Interviewer: The target is cold shock protein CspA from Rhodobacterales: MPSGTVKWFNTTKGYGFIEPDEGGKDVFVHISQVERSGLTGLSDNMKVGYELTEGRDGRQMAGDIRPL

The starting antibody Fv, numbered sequentially along each chain, is: VH: QVQLLESGGKLVKPGGSLRLSCAASGFTFSDYGMIWIRQAPGKGLEWISYINPILGKAIYADSLMGRFTISRDNAKNSLYLQMNSLRTEDTAVYYCARPDVGPDPDTDEVINYLHWGQGTLVTVSS VL: DIVMTQSPLSLPVTPGEPASISCRSSQSLLDRYGNQDLEWYLQKPGQSPQLLIYLASNRFSGVPDRFSGSGSGTDFTLKISRVEAEDAGVYYCMQNLQIPYTFGGGTKVEIK

Here is the predicted structure of the unmutated complex.
């Protein structure tokens, strides 16, 4: 199960990034996925579990986000 | 093909109210935040309001002084702007816009730009 | 709010000649990802603004290569290498680093 730490998230711009616990590239997260997960936003340094999904541009992004 | 079509602009007297609509098609509406922007005749562009995709948290320009309310109905693919206590300086073409934010698979940049509607004219005059 | 300042306000241009428009912001538009959050729009009479350039230098799909954007930080430039009659209109820069998004005052390009 993928997990990581929110690097930053800007609610008004509508996106942010998660630093994966396993290393590799930061994972893009969009406000729509955060809201579909029942959250109003993410805080810097918040620990989260997530699922990798494919965005509309073909790059992987985070969905199904769960605070840990 | 992304399409945004505003409607509801008309002549209204000062102190009146008006509700604008924006019909969205060609994309999954609930995946995007939405924006209203206006342009007074012969003037520049002014950002008015933003609303989140799902939970509907709204943000407004301070210049509106609490007179406008943005809302959305994701089941109807529609964005709204309720305008109250209208003033002559609210005379403008009102545009809805969709932010497109996401990773670009062909570059190392984030896509970050607006898709604009056609606009609807609101005239506030005695 | 981030203040955007455009110059010149009016730019008469002979067809086939270059044009250059300046946009300055009251603070850096560099985002956390290293991108410059600046866009350029053209508004032709009676039309909505049309995107030309995003992220300061990326041409939007279908925009002719005679349009180019450059700059970083607080200073940005839109260049038209050879102005054509269809390029007439009002050009705006816009920052989308932070809400409220704000626009320059516009540059009216007129074909002489």
């Amino acid at each position: 199960m993928p997990s990581g730490t929110v690097k930053w998230f800007n609610t008004t711009k509508g996106y942010g990034f998660i630093e994966p616990d396993e290393g590799g590239k930061d994972v893009f997260v969009h406000i729509s996925q955060v809201e579909r997960s029942g959250l109003t936003g993410l805080s810097d340094n918040m620990k989260v579990g997530y699922e990798l999904t494919e965005g509309r541009d073909g790059r992987q992004m985070a969905g199904d986000i769960r605070p840990l | 093909q992304v399409q945004l079509l505003e409607s509801g602009g008309k002549l209204v007297k000062p102190g009146g109210s008006l509700r604008l609509s924006c019909a969205a098609s060609g994309f999954t509406f609930s995946d995007y935040g939405m924006i209203w922007i206006r342009q007074a005749p012969g003037k520049g562009l002014e950002w008015i309001s933003y609303i989140n995709p799902i939970l509907g948290k709204a943000i407004y320009a301070d210049s509106l002084m609490g007179r406008f309310t943005i809302s959305r109905d994701n089941a109807k693919n529609s964005l709204y702007l309720q305008m109250n206590s209208l003033r002559t300086e609210d005379t403008a073409v009102y545009y809805c816009a969709r932010p497109d934010v996401g990773p670009d698979p062909d570059t190392d940049e984030v896509i970050n730009y607006l898709h604009w509607g056609q606009g609807t004219l609101v005239t506030v005059s005695s | 709010d981030i203040v955007m300042t455009q110059s010149p306000l009016s730019l008469p241009v002979t067809p086939g000649e270059p044009a250059s428009i300046s946009c300055r912001s009251s603070q850096s538009l560099l985002d956390r990802y290293g991108n410059q959050d600046l866009e350029w729009y053209l508004q032709k009479p009676g039309q909505s603004p049309q995107l030309l350039i995003y992220l300061a230098s990326n041409r939007f799909s279908g925009v002719p290569d005679r349009f180019s954007g450059s700059g970083s930080g607080t200073d940005f430039t839109l260049k038209i290498s050879r102005v054509e009659a269809e390029d007439a209109g009002v050009y705006y820069c816009m920052q989308n680093l932070q809400i409220p998004y704000t626009f320059g005052g516009g540059t009216k390009v007129e074909i002489k």

Designer: All structures and binding effects here, however plausible, are computed rather than measured.

Interviewer: What happens with heavy S30→Y/L55→P/G102→R?

Designer: This variant is predicted to weaken binding sharply. Originally, heavy S30 hydrogen-bonds to target R36, and the heavy L55 backbone to target E35. Proline cannot donate a backbone hydrogen bond, which may matter, but the new pose is too uncertain to tell.

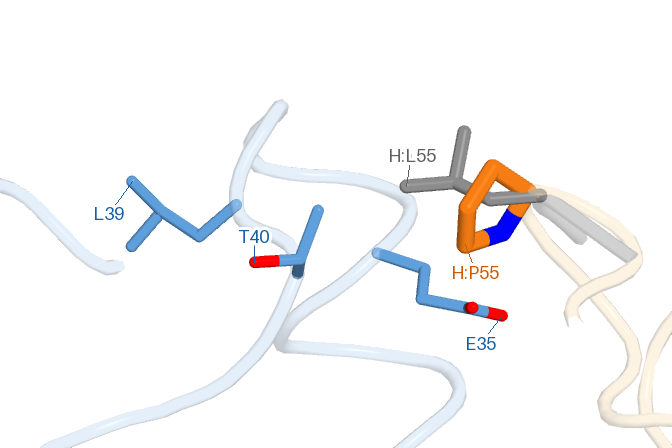
Heavy L55→P overlaid on the earlier pose near target E35, L39 and T40, with the old side chain gray, the new orange and target residues blue. Only one of the repeated predictions is pictured each time, with dashes for its possible hydrogen bonds; some don't hold up in repeat predictions, and the text doesn't count them.

Interviewer: And heavy Y32→K/G102→P?

Designer: The modelled interface deteriorates badly, leaving no reliable pose. Heavy Y32 lies against target R56 and hydrogen-bonds to it, so lysine might bring repulsion. Proline could also constrain CDR-H3.

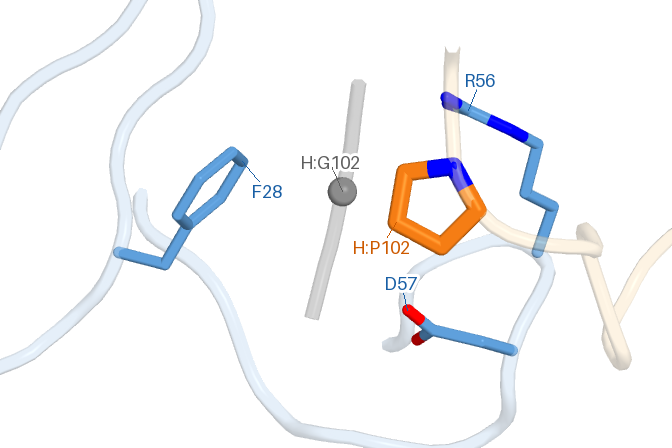
Heavy G102→P overlaid on the earlier pose near target F28, R56 and D57.

Interviewer: What about heavy K57→Y/V101→A with light R32→G?

Designer: They are predicted to impair binding, and the pose is uncertain. Heavy K57 has no stable contact to lose, but heavy V101 rests on target Y15 and F28, and light R32 on target W8. Smaller residues probably cover those rings less well.

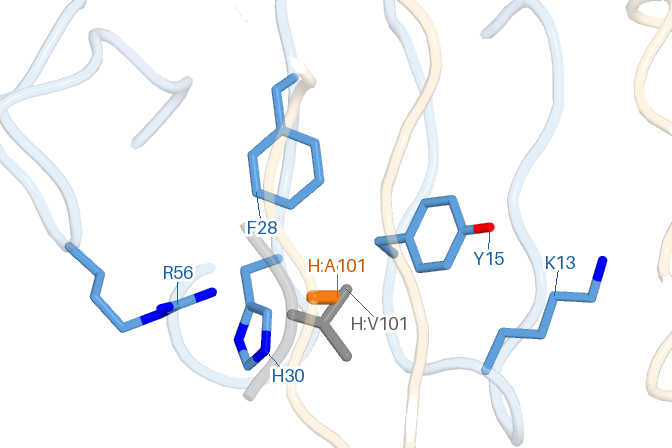
Heavy V101→A near target Y15, F28 and R56.

Interviewer: How does heavy P53→E/T107→W with light Y33→L/N96→Q fare?

Designer: Predicted binding weakens greatly, with no dependable placement. The substitutions remove heavy P53, which nestles against target I31 and S32, and the light Y33 ring on target F17. Either loss could matter, while the other two positions contribute little contact beforehand.

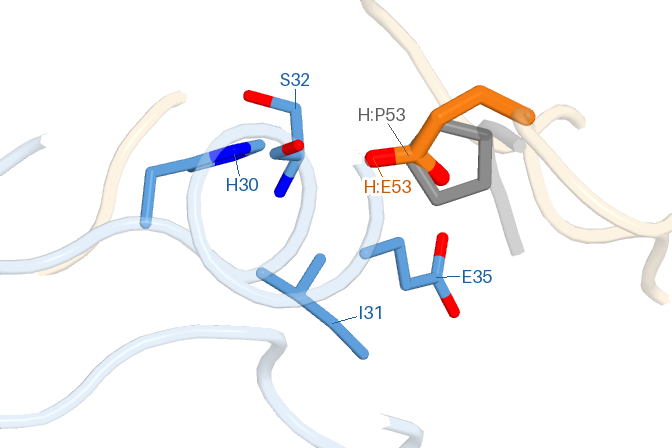
Heavy P53→E near target I31, S32 and E35.

Interviewer: And heavy P53→R/I54→R with light N96→W?

Designer: The modelled interface deteriorates severely. Heavy P53 and I54 fit against the target helix, the latter touching E35 and R36. Two long, charged side chains may crowd that spot, though no trustworthy pose emerges to show it.

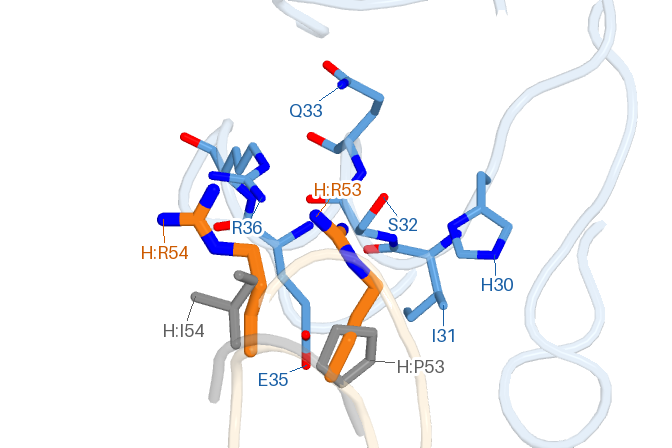
Heavy P53→R/I54→R overlaid on the earlier pose near target I31, S32, E35 and R36.

Interviewer: What does heavy S30→D/P103→Y do?

Designer: It is predicted to strengthen binding and becomes the best design so far. Heavy D30 keeps the backbone hydrogen bond to target R36 and upgrades the other to a salt bridge. In CDR-H3, Y103 lies on target F17 and F28, where proline touched F28 and R59, and heavy D104 gains a salt bridge with target R59. Both charge pairing and aromatic packing plausibly help.

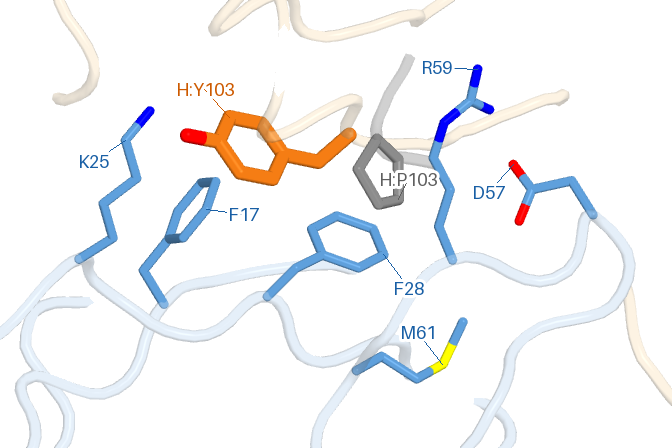
Heavy P103→Y near target F17, F28 and R59.

Interviewer: From there, heavy P53→T/D108→N?

Designer: That is predicted to impair binding heavily, and the pose becomes unreliable. Heavy D108 has no lasting target contact, so suspicion falls on losing proline, whose ring may shape CDR-H2 against target I31 and S32.

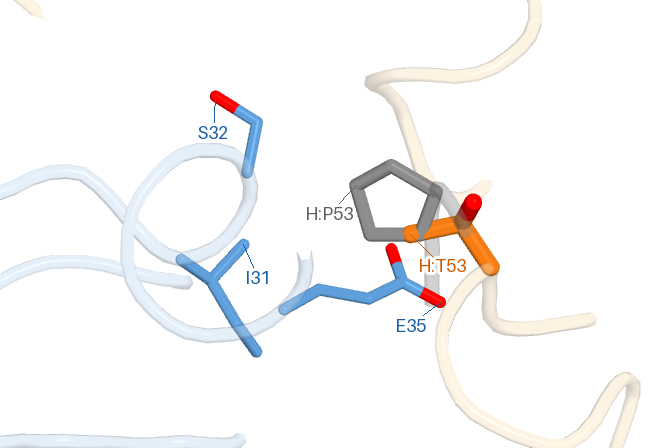
Heavy P53→T near target I31, S32 and E35.

Interviewer: How about heavy I54→F/L55→G with light R32→Y?

Designer: The modelled interface deteriorates. Heavy F54 holds target E35 but leaves R36, and heavy G55 loses its hold on E35. Light Y32 touches target K7 and W8 but gives up a salt bridge to D44. The heavy D104 bridge to target R59 also goes, and new contacts with target T11 and S32 apparently cannot compensate.

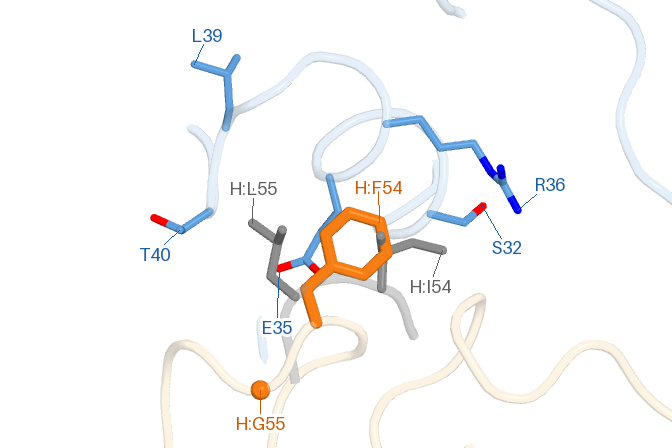
Heavy I54→F/L55→G near target E35, R36 and T40.

Interviewer: And heavy P53→V/I54→F with light D31→S?

Designer: Binding is predicted to weaken markedly, with no credible pose. Two residues facing the target helix change together, and serine cannot replace the salt bridge from light D31 to target K13. Their effects cannot be separated.

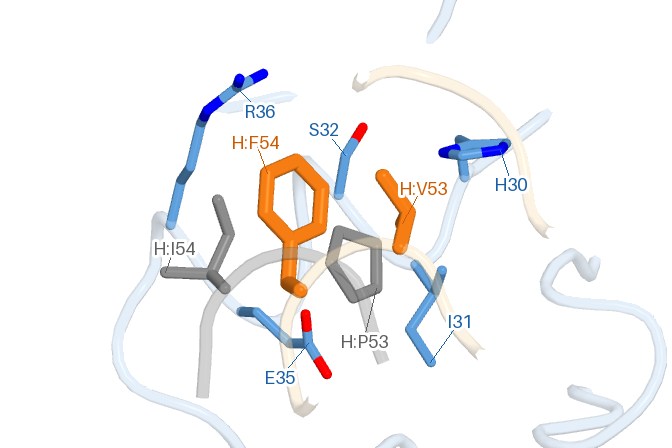
Heavy P53→V/I54→F near target I31, S32, E35 and R36.

Interviewer: What comes of heavy N52→S/G102→Y with light Y33→R?

Designer: The modelled interface improves, making this the best design so far. Heavy S52 keeps the hydrogen bond to target E35 with less packing, and heavy Y102 only grazes target F28, as glycine did. Light R33 covers target W8 and F17 like the tyrosine. Arginine can make cation–π interactions with such rings, but the contacts do not clearly explain the gain.

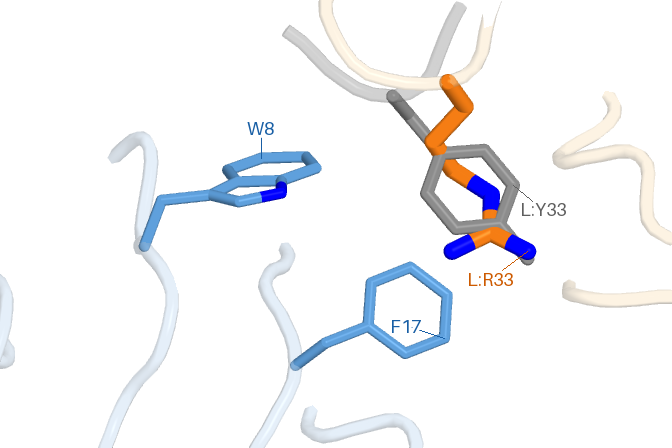
Light Y33→R near target W8 and F17.

Interviewer: What about heavy D31→Y/S52→E/P53→R with light R33→H?

Designer: These are predicted to impair binding severely, and the placement is unresolved. Tyrosine cannot keep heavy D31's salt bridge to target R36, and heavy E52 would put a negative charge beside target E35. Heavy P53 and light R33's packing are at risk too.

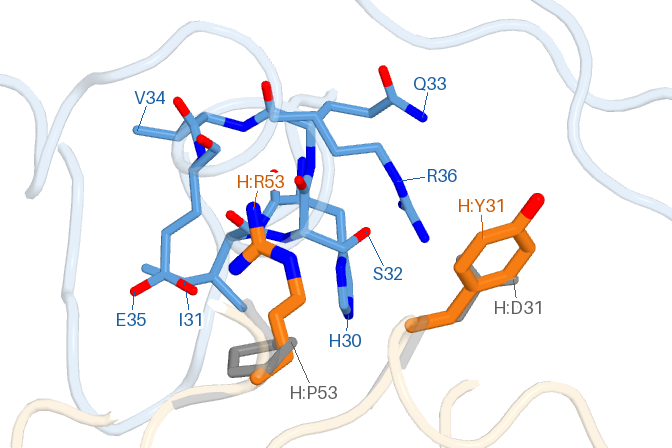
Heavy D31→Y/P53→R overlaid on the earlier pose near target I31, S32, E35 and R36.

Interviewer: And heavy Y103→V/D104→E with light L97→F?

Designer: Predicted binding is essentially unchanged, so they are not kept. Heavy V103 still meets target F17 and F28, and heavy E104 preserves the salt bridge to target R59 with less packing. New backbone hydrogen bonds, heavy V103 to target R59 and light F97 to target K13, bring no net gain.

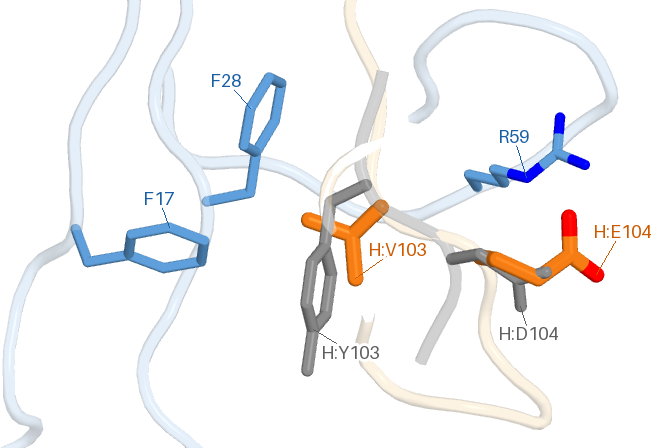
Heavy Y103→V/D104→E near target F17, F28 and R59.

Interviewer: How does heavy D30→L/S52→R/V101→Y with light R33→W turn out?

Designer: The modelled interface deteriorates greatly. Heavy L30 loses both bonds to target R36, heavy Y101 shifts from target Y15 toward H30, and light W33 keeps the same aromatic partners. Heavy R52 gains a salt bridge to target E35, and several hydrogen bonds appear, but the losses seem to outweigh them.

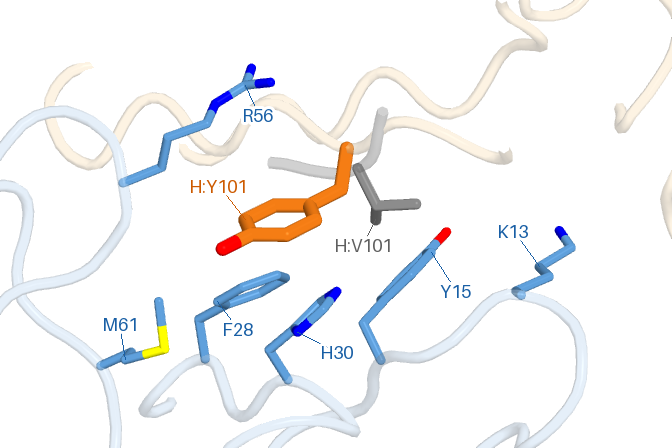
Heavy V101→Y near target Y15, F28, H30 and R56.

Interviewer: What about heavy V101→I/N112→D?

Designer: The pair is predicted to improve binding and gives the best design so far. Heavy D112 forms a salt bridge with target K13, which asparagine only brushed. Heavy I101 stays on target Y15 but loses F28, so the charge pair is the likelier contributor, though it is not isolated.

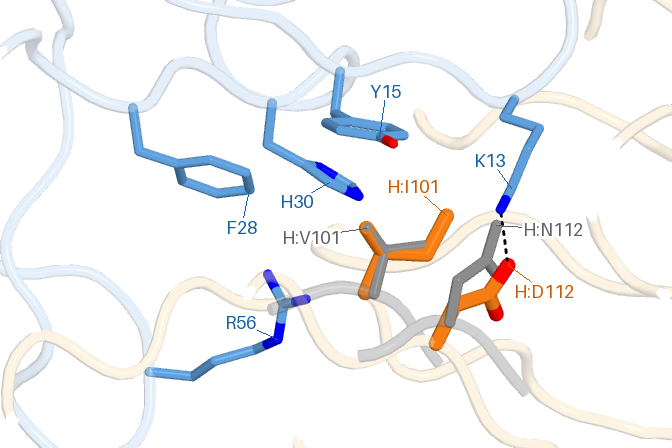
Heavy V101→I/N112→D near target K13, Y15 and F28.

Interviewer: And heavy L55→K/P99→E/Y103→F/P105→D?

Designer: The modelled interface improves, and this is now the best design so far. Heavy K55 retains leucine's contacts with target E35 and T40 and also reaches G38 and L39. Heavy F103 stays on target F17 and F28. Heavy E99 and D105 make only glancing contacts, though their charges may suit nearby target K13, K25 and R59. Heavy I59 gains target T12 and heavy I101 gains target H30, while light R32 loses its bridge to target D44.

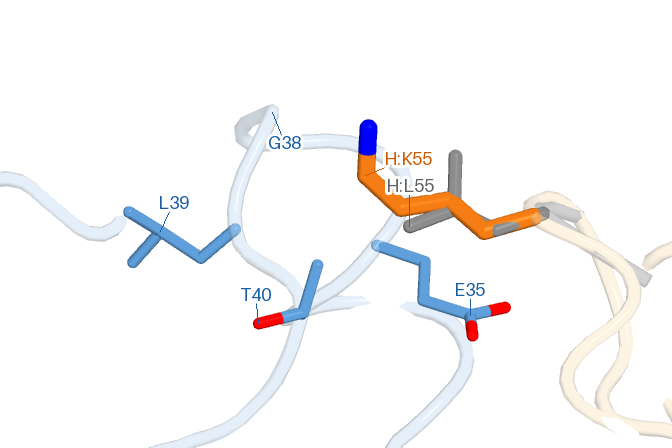
Heavy L55→K near target E35, G38, L39 and T40.

Interviewer: What happens with heavy D31→E/P53→A?

Designer: It is predicted to weaken binding drastically. Heavy D31 bridges both target R36 and R56, whereas the longer glutamate keeps only R56. Heavy A53 loses the packing against target I31 and S32. A new salt bridge from heavy D108 to target K25 does not appear to offset this.

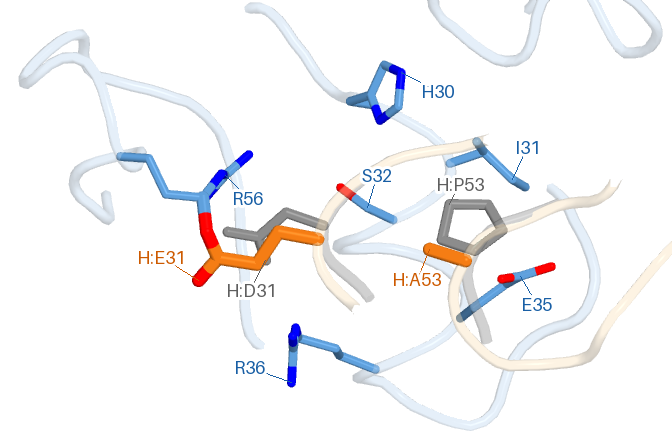
Heavy D31→E/P53→A near target I31, S32, R36 and R56.

Interviewer: Which design is best overall?

Designer: The one carrying heavy S30→D/N52→S/L55→K/P99→E/V101→I/G102→Y/P103→F/P105→D/N112→D and light Y33→R. It is predicted to bind far more strongly than the start, with a confidently modelled interface.

Its sequence is: VH: QVQLLESGGKLVKPGGSLRLSCAASGFTFDDYGMIWIRQAPGKGLEWISYISPIKGKAIYADSLMGRFTISRDNAKNSLYLQMNSLRTEDTAVYYCAREDIYFDDDTDEVIDYLHWGQGTLVTVSS VL: DIVMTQSPLSLPVTPGEPASISCRSSQSLLDRRGNQDLEWYLQKPGQSPQLLIYLASNRFSGVPDRFSGSGSGTDFTLKISRVEAEDAGVYYCMQNLQIPYTFGGGTKVEIK

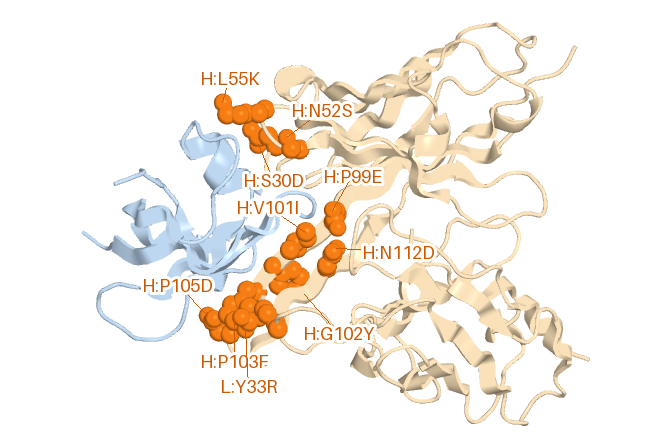
The whole final complex, with the target pale blue, the binder pale orange and side chains that differ from the start as orange spheres.

Interviewer: So what does this target want from a binder?

Designer: The predictions favor acidic side chains facing its basic residues: heavy D30 and D31 at target R36, with D31 also reaching R56, heavy D104 or glutamate at target R59, and heavy D112 at target K13.

They also favor covering the target's aromatic face. That means aliphatic heavy I101 and V110 on target Y15, a hydrophobic residue at heavy 103 on target F17 and F28, not necessarily aromatic, and light R32 and R33 on target W8.

Around the target helix, they favor a small hydrogen-bonding residue at heavy 52, proline at 53, isoleucine at 54, and a long side chain at 55, with the backbone bonded to target E35.

Avoid replacing heavy P53, since every variant that does so is predicted to bind far more weakly. Also avoid giving up the salt bridges to target R36, or putting large or charged residues at heavy 52 and 54. Because substitutions always come in groups here, each single-position preference remains an inference.